# Side-chain replacements in a minibinder against ribonuclease P protein component 4

The target was ribonuclease P protein component 4 from Acidilobus.

Target sequence: MLEDIMRLSQFSFSAAQEGDFDLSSRVNELIIRISQMTRVRLPPEIKRTYCKRCKVSLIPGVTLSVRVRSQGRQKYVVRRCLVCGYIHRMPLGRQSGGKEPAA

Starting binder sequence: PPSKKEVEKALAKIATGSDDTESVNAEMIDELPSEGHFIFYYFGNLLRVRYRKVKNEKGDEDIDIEIEKYKEQ

Structure prediction before any mutation:
Amino acid sequence: MLEDIMRLSQFSFSAAQEGDFDLSSRVNELIIRISQMTRVRLPPEIKRTYCKRCKVSLIPGVTLSVRVRSQGRQKYVVRRCLVCGYIHRMPLGRQSGGKEPAA
Amino acid sequence: PPSKKEVEKALAKIATGSDDTESVNAEMIDELPSEGHFIFYYFGNLLRVRYRKVKNEKGDEDIDIEIEKYKEQ
Repeated sequence: MLEDIMRLSQFSFSAAQEGDFDLSSRVNELIIRISQMTRVRLPPEIKRTYCKRCKVSLIPGVTLSVRVRSQGRQKYVVRRCLVCGYIHRMPLGRQSGGKEPAA
Repeated sequence: PPSKKEVEKALAKIATGSDDTESVNAEMIDELPSEGHFIFYYFGNLLRVRYRKVKNEKGDEDIDIEIEKYKEQ
């Protein structure tokens, strides 16, 4: 079941790369319905691949715009879906509390 | 200080929309030059990531990121 979901996600990504955003959205909606019906939780790496609002696959430079914004000492990532305009903001980490950067 | 490759890897995580950005240290981003670019593999594609530091209205520093397919000649 998860294997089928991975294949559908790759197909949806390819559709968006070719500019077929409606197909991409419909396939990602199908993935979500399959997850609900089978009670298989979607991995975060699949959940990150589509817009939470319109469900189009998020491809940097095609359907996804990303930038880093600063507000005082805080930096955060701004992710914007170029198809529907949905914006998601995510904070960057700071070197406090003993966490190591990703290698 | 972090190496150039470590900073580029961190920026690639940001540019590709990874939600694990808390592992990316904001101080690493400060070490970037004012502009630059690099090539990164993503889902079977070579992508060129271009970045440029810009000042916003409050004098804080934002980073503009542009991504396009990289075509080898």

Every structure and binding outcome here was computed, and nothing was measured experimentally.

## I63F

Ile63, in the binder's third strand, lay against target Val68 and shared a backbone hydrogen bond with it. The I63F variant scored below the starting design, which remained the running best. Phe63 kept both interactions. Elsewhere, binder Ile67 gained a backbone hydrogen bond with target Gly61, and binder Thr21 lost contact with target Met90. The larger ring may have shifted how the binder sat.

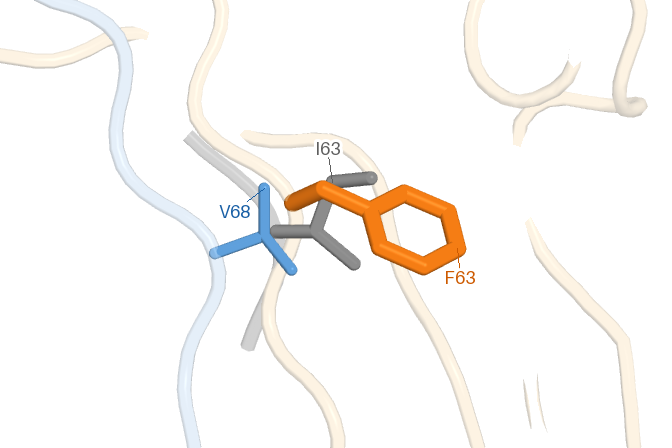
I63F beside target Val68, with the old side chain in gray, the new one in orange and the target in blue. Dashes in these pictures mark polar contacts in a single prediction; the description keeps to bonds found in a majority of the models.

## S18E, A26S and E31A

In the binder, loop residue Ser18 grazed target Arg48 and Met90, while Ala26 in the second helix touched target Lys75 and made a backbone hydrogen bond with Gly93. Glu31, in the same helix, had no steady partner. Replacing all three left the prediction about level. Glu18 only brushed Arg48, Ala31 stayed free, and Ser26 kept Lys75 but lost the Gly93 bond. A new hydrogen bond from the backbone of binder Ile14 to target Arg79 may have offset that loss.

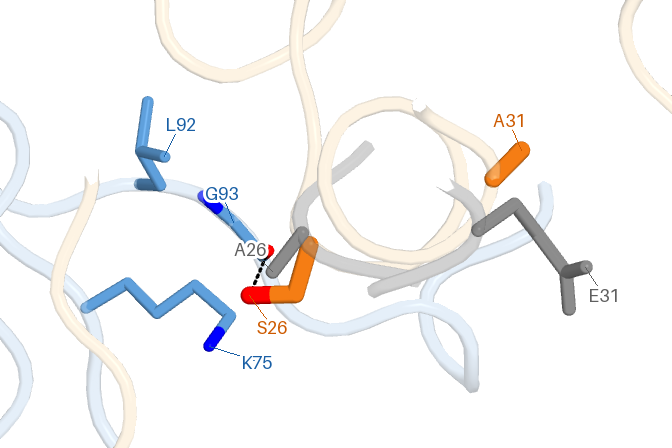
A26S and E31A, with target Lys75, Leu92 and Gly93.

## D19Y

Binder loop residue Asp19 rested against target Arg48 and formed a salt bridge with it. D19Y scored about the same as the running best. Tyr19 hydrogen-bonded to Arg48 through its backbone and touched target Met90, while binder Thr21 lost its hold on target Met90 and Pro91. The salt bridge therefore seemed replaceable.

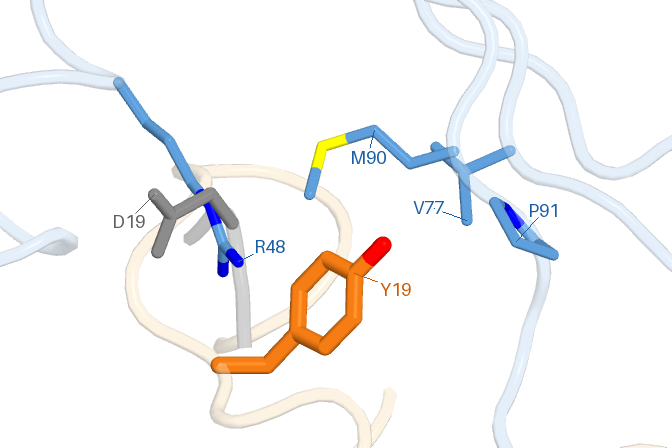
D19Y near target Arg48, Val77, Met90 and Pro91, with the old binder laid onto the new pose.

## M28H

Met28, in the binder's second helix, made no lasting contact with the target. With M28H, the modelled interface neither improved nor deteriorated. Binder Ala26 gained a contact with target Leu92, but His28 found no partner of its own, which probably explained the indifference.

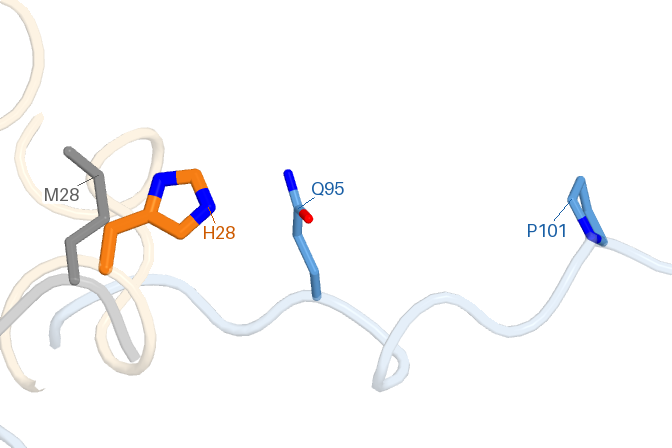
M28H, with target Gln95 and Pro101.

## K9L, F43R and I63F

Lys9 in the binder's first helix had no regular partner, its loop residue Phe43 lay against target Phe13, and its Ile63 paired with target Val68. The triple variant came out even with the running best. Each new residue kept its predecessor's contact pattern, and the backbone of binder Gly17 gained a hydrogen bond to target Arg48. Since I63F alone had scored lower, the other replacements may have compensated, though their effects could not be separated.

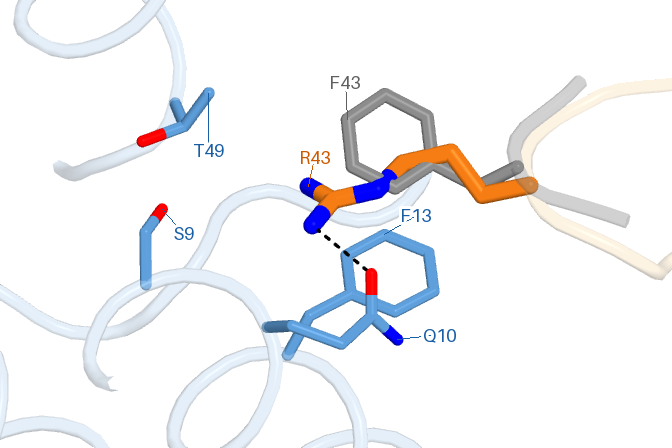
F43R, with target Ser9, Gln10, Phe13 and Thr49.

## A26I

Binder Ala26 sat against target Lys75, with its backbone bonded to target Gly93. A26I made no appreciable difference to the prediction. Ile26 preserved both interactions and added packing against target Leu92 and Gly93. There appeared to be room for a larger hydrophobic side chain, but little reward for filling it.

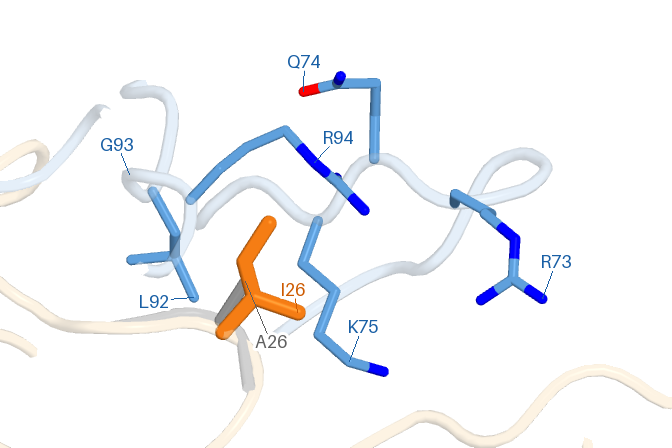
A26I among target Arg73, Gln74, Lys75, Leu92, Gly93 and Arg94.

## A26T, E27S and I67F

This variant changed binder Ala26 together with Glu27, which skimmed target Gln95, and third-strand Ile67, which leaned on target Pro60. It finished roughly level with the running best. Thr26 and Ser27 behaved like the residues they replaced, while Phe67 spread across target Pro60, Gly61 and Val66. The ring's wider reach brought no net gain in this combination.

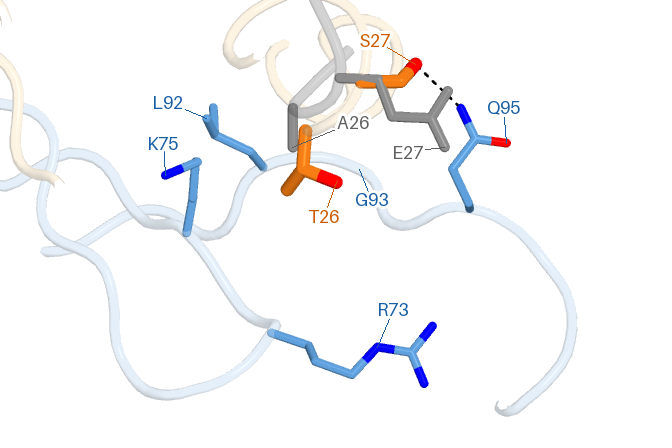
A26T and E27S, with target Arg73, Lys75, Leu92, Gly93 and Gln95.

## E22M

Binder loop residue Glu22 made only glancing contact with target Pro91, Leu92 and Gly93. The E22M variant was expected to bind about as well as the running best. Met22 had no steady partner, so the added hydrophobic surface probably went unused. Elsewhere, binder Ala15 met target Val66, and binder Ile14 parted from target Leu92.

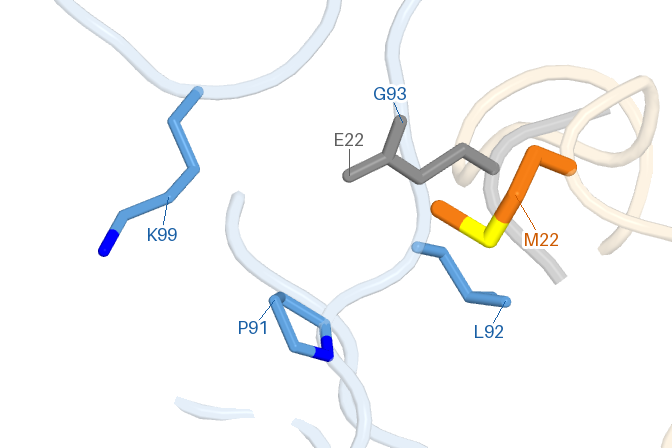
E22M, with target Pro91, Leu92, Gly93 and Lys99.

## T21L

Thr21, in the same binder loop, nestled against target Val77 and Met90 and hydrogen-bonded to the backbone of target Pro91. T21L scored neither above nor below the running best. Leucine, which has no hydroxyl, lost that bond and lay against target Met90 and Leu92. In the third strand, binder Asp62 reached target Arg67 and binder Ile65 formed a backbone hydrogen bond with target Val66, perhaps balancing the loss.

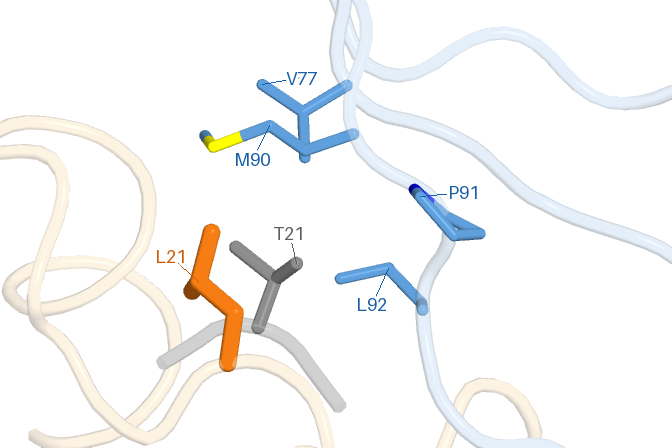
T21L, with target Val77, Met90, Pro91 and Leu92.

## T21M

T21M replaced the same binder threonine, with its links to target Val77, Met90 and Pro91. The prediction was essentially unchanged. Met21 retained only Met90, and binder Val24 lost its backbone bond with target Gly93, but binder Glu27 engaged target Arg94 and Gln95. This target loop seemed able to trade one set of contacts for another.

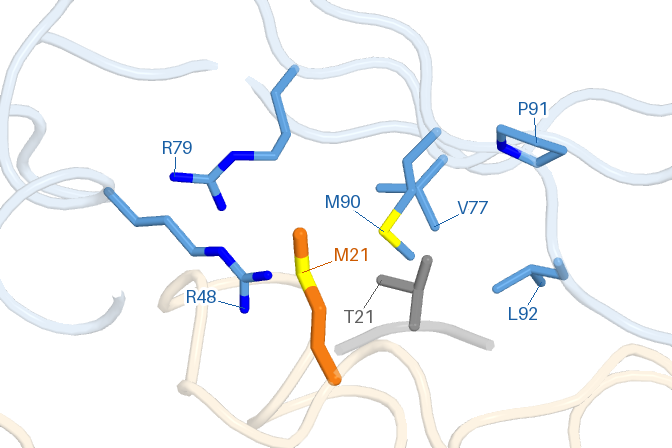
T21M, with target Arg48, Val77, Arg79, Met90, Pro91 and Leu92.

## I14D

Ile14, in the binder's first helix, touched the hydrophobic target residues Val77 and Leu92. With I14D, the modelled interface deteriorated. Asp14 lay against target Met90 instead. Although binder Ala15 picked up target Val66 and Arg79, binder Thr21 lost target Met90 and Pro91, and binder Ala26 lost its bond with target Gly93. A carboxylate is costly to strip of water and probably suited this nonpolar patch poorly.

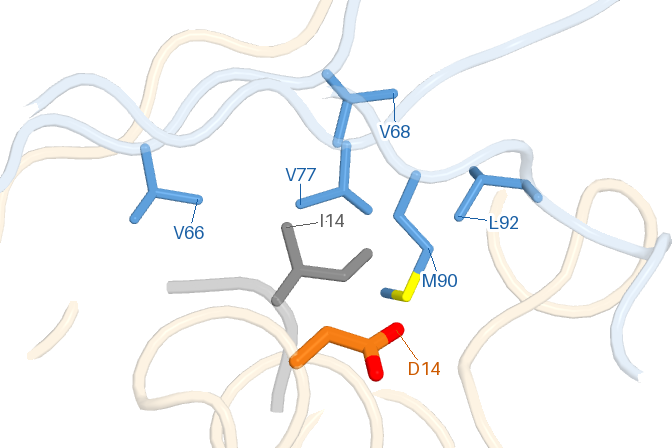
I14D, with target Val66, Val68, Val77, Met90 and Leu92.

## E61Q

Glu61, in the binder's third strand, hydrogen-bonded to target Ser70 through its backbone. E61Q roughly tied with the starting design, which was still the running best. Gln61 kept the bond, and binder Glu22 gained a backbone bond with target Gly93. The charge at position 61 appeared dispensable, as might be expected for a main-chain contact.

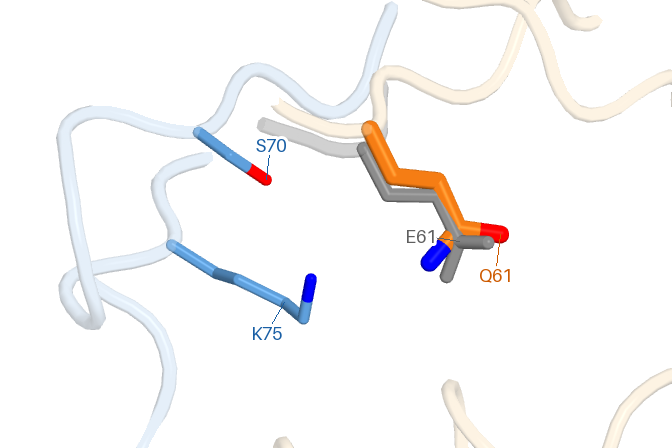
E61Q, with target Ser70 and Lys75.

## K9R, I14A and F43M

Of these binder residues, Lys9 had no steady contact, Ile14 touched target Val77 and Leu92, and Phe43 met target Phe13. The variant came out ahead in the prediction and became the running best. Met43 stayed on Phe13, while neither Arg9 nor Ala14 held on to the target. Binder Ala15 and Thr16 now reached target Val66 and Pro60, respectively, although the salt bridge from binder Asp30 to target Lys75 disappeared. A smaller residue 14 may have let the helix settle closer, but no replacement could be credited alone.

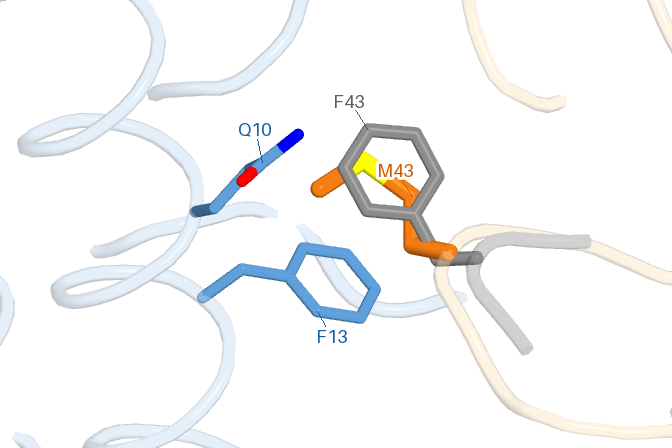
F43M, with target Gln10 and Phe13.

## E61D

In the new running best, the backbone of binder Glu61 hydrogen-bonded to target Ser70 and Lys75. The E61D variant was expected to be a weaker binder and was dropped. Asp61 kept both bonds, and binder Met43 gained target Thr49. However, binder Thr16, Thr21 and Asn25 lost their packing against target Pro60, Val77 and Gly93, respectively. Given the earlier tolerance of glutamine, side-chain length may have mattered more than charge.

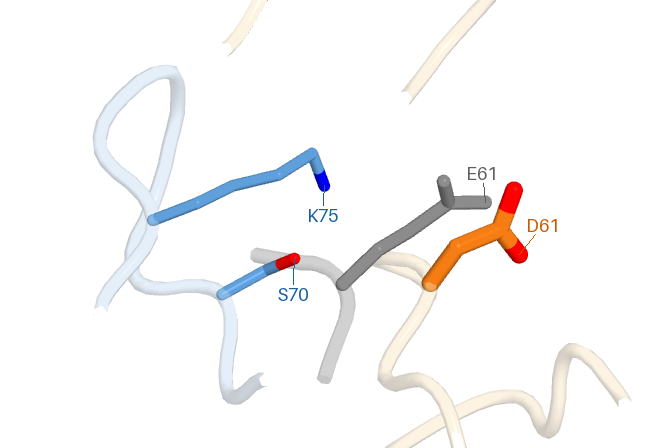
E61D, with target Ser70 and Lys75.

## E22K

Binder Glu22 now only brushed target Gly93. E22K improved the modelled interface and was carried forward. Lys22 settled against Gly93, while binder Asp62 lost a salt bridge with target Arg67. Methionine had not helped in the starting design, so removing the negative charge was probably not the whole reason. Lysine's closer fit to the target loop may have contributed.

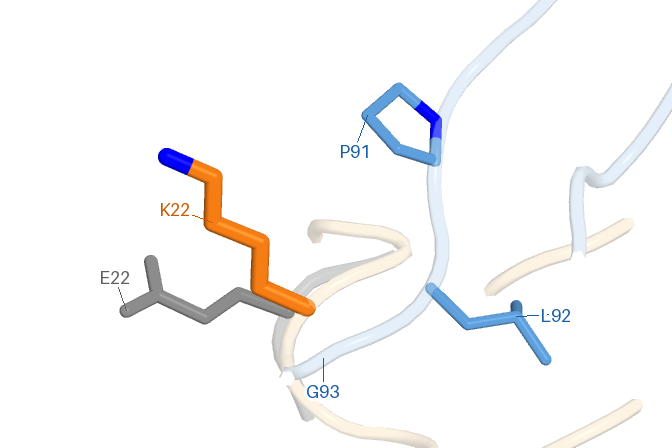
E22K, with target Pro91, Leu92 and Gly93.

## A14G, A15Q and I29N

In the binder's first helix, Ala14 had no stable partner, while Ala15 touched target Val66 and bonded through its backbone to target Arg79. Ile29 in the second helix grazed target Leu92. This variant scored far below the running best. It could not be placed reliably on the target, so no contacts were available to explain the result. Glycine may have loosened the helix, glutamine may have crowded Val66, or asparagine may have disturbed the binder's own packing.

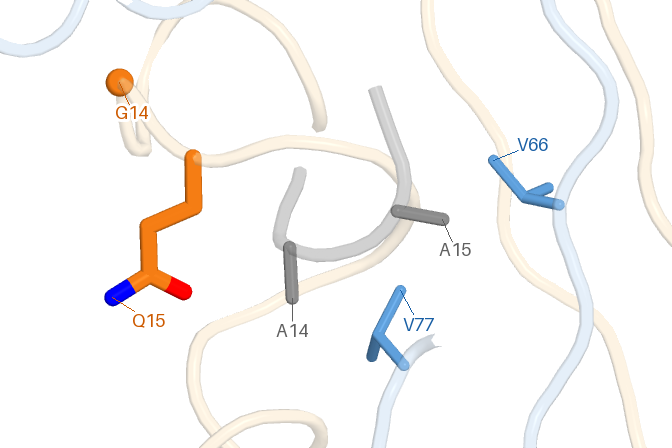
A15Q and A14G near target Val66 and Val77, with the variant laid onto the earlier design's pose.

## D19V

By this stage, binder Asp19 made only slight contact with target Arg48. D19V scored above the running best and took its place. Val19 was just as loosely engaged, so local contacts did not explain the gain. Farther away, binder Ala26 met target Leu92 and regained its backbone bond with Gly93, and binder Asp30 again formed a salt bridge with target Lys75. Binder Asn25 and Glu61 lost their respective links to Gly93 and Lys75. Branched valine may have constrained the loop in a way that tyrosine, tried in the starting design, had not.

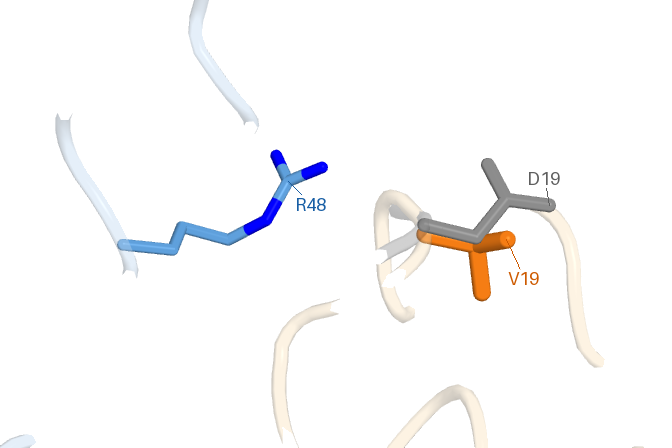
D19V beside target Arg48.

## G17M

Binder loop residue Gly17 hydrogen-bonded to target Arg48 through its backbone. G17M came out far behind in the prediction and was not kept. Met17 retained the bond and added packing against target Arg48, Arg79 and Met90, but binder Thr16 and Glu27 no longer packed against target Pro60 and Gln95, respectively. The loop may have needed glycine's small size or its unusual backbone freedom.

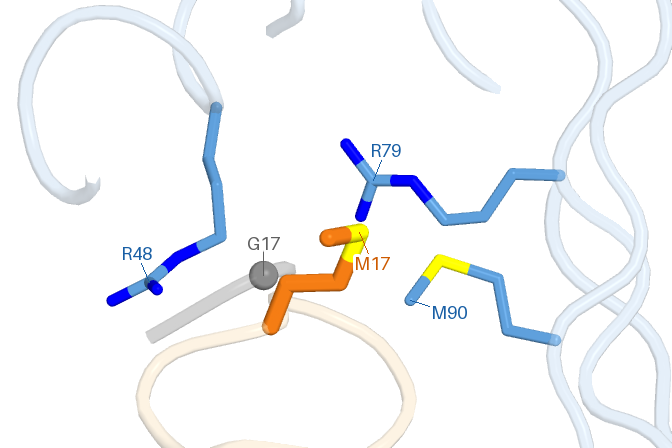
G17M, with target Arg48, Arg79 and Met90.

## T16D, K22Q and E27L

Binder Thr16 touched target Pro60 and made a backbone hydrogen bond to Arg79, and binder Lys22 rested on target Pro91. Binder Glu27 lay along target Arg94 and Gln95, bonding to the latter's backbone. With all three replaced, the modelled interface deteriorated sharply. No dependable pose emerged, leaving the cause uncertain. Each replacement altered a contacting residue, and a charge beside Pro60 or the loss of Glu27's hydrogen-bonding side chain could have been costly.

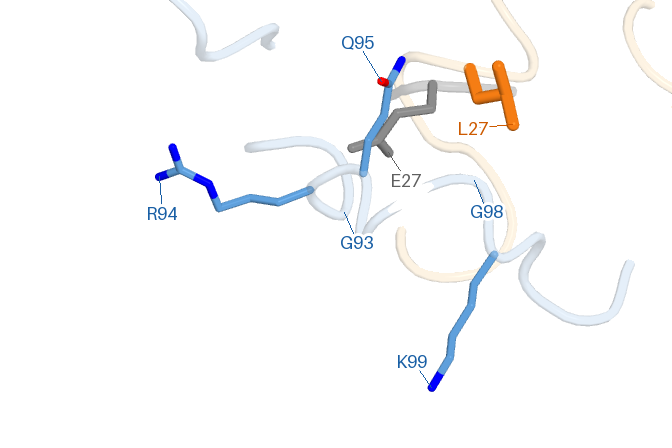
E27L, with target Gly93, Arg94, Gln95, Gly98 and Lys99.

## The final design and what the target favored

The overall best design carried K9R, I14A, D19V, E22K and F43M. It was expected to be a much stronger binder than the starting design, and its interface was predicted with confidence.

Final binder sequence: PPSKKEVERALAKAATGSVDTKSVNAEMIDELPSEGHFIFYYMGNLLRVRYRKVKNEKGDEDIDIEIEKYKEQ

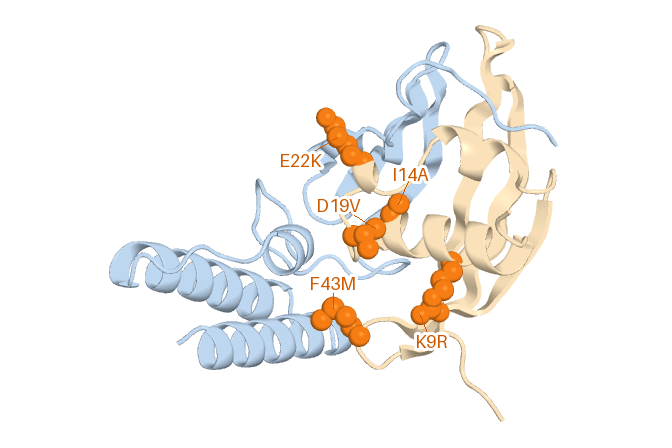
The whole final complex, with the target in pale blue, the binder in pale orange and side chains that differ from the start as orange spheres.

The predictions favored a binder strand running along target Val66 to Ser70. Binder Ile63, Ile65 and Ile67 supplied hydrophobic contacts to target Val68, Val66 and Pro60, while acidic Asp62 and Asp64 formed salt bridges with target Arg67, and Asp62 also with Arg69. Target Phe13 was covered by binder Tyr42 and Met43.

They also favored small residues at binder positions 14 to 17, where Ala15 and Thr16 met target Val66 and Pro60 and the backbone bonded to target Arg79 and Arg48. Valine at 19 and lysine at 22 each helped as single replacements. Binder Thr21, Val24, Ala26 and Glu27 held the target loop from Pro91 to Gln95 through packing and hydrogen bonds to its backbone, with acidic Asp30 facing target Lys75. Positions 21 and 26 accepted larger hydrophobic residues without benefit.

The predictions argued against aspartate at binder positions 14 and 61, methionine at 17, phenylalanine alone at 63, and the combinations A14G/A15Q/I29N and T16D/K22Q/E27L. Extra contacts at one residue were a poor guide, and the favored designs kept the binder's strand, helices and loop seated together.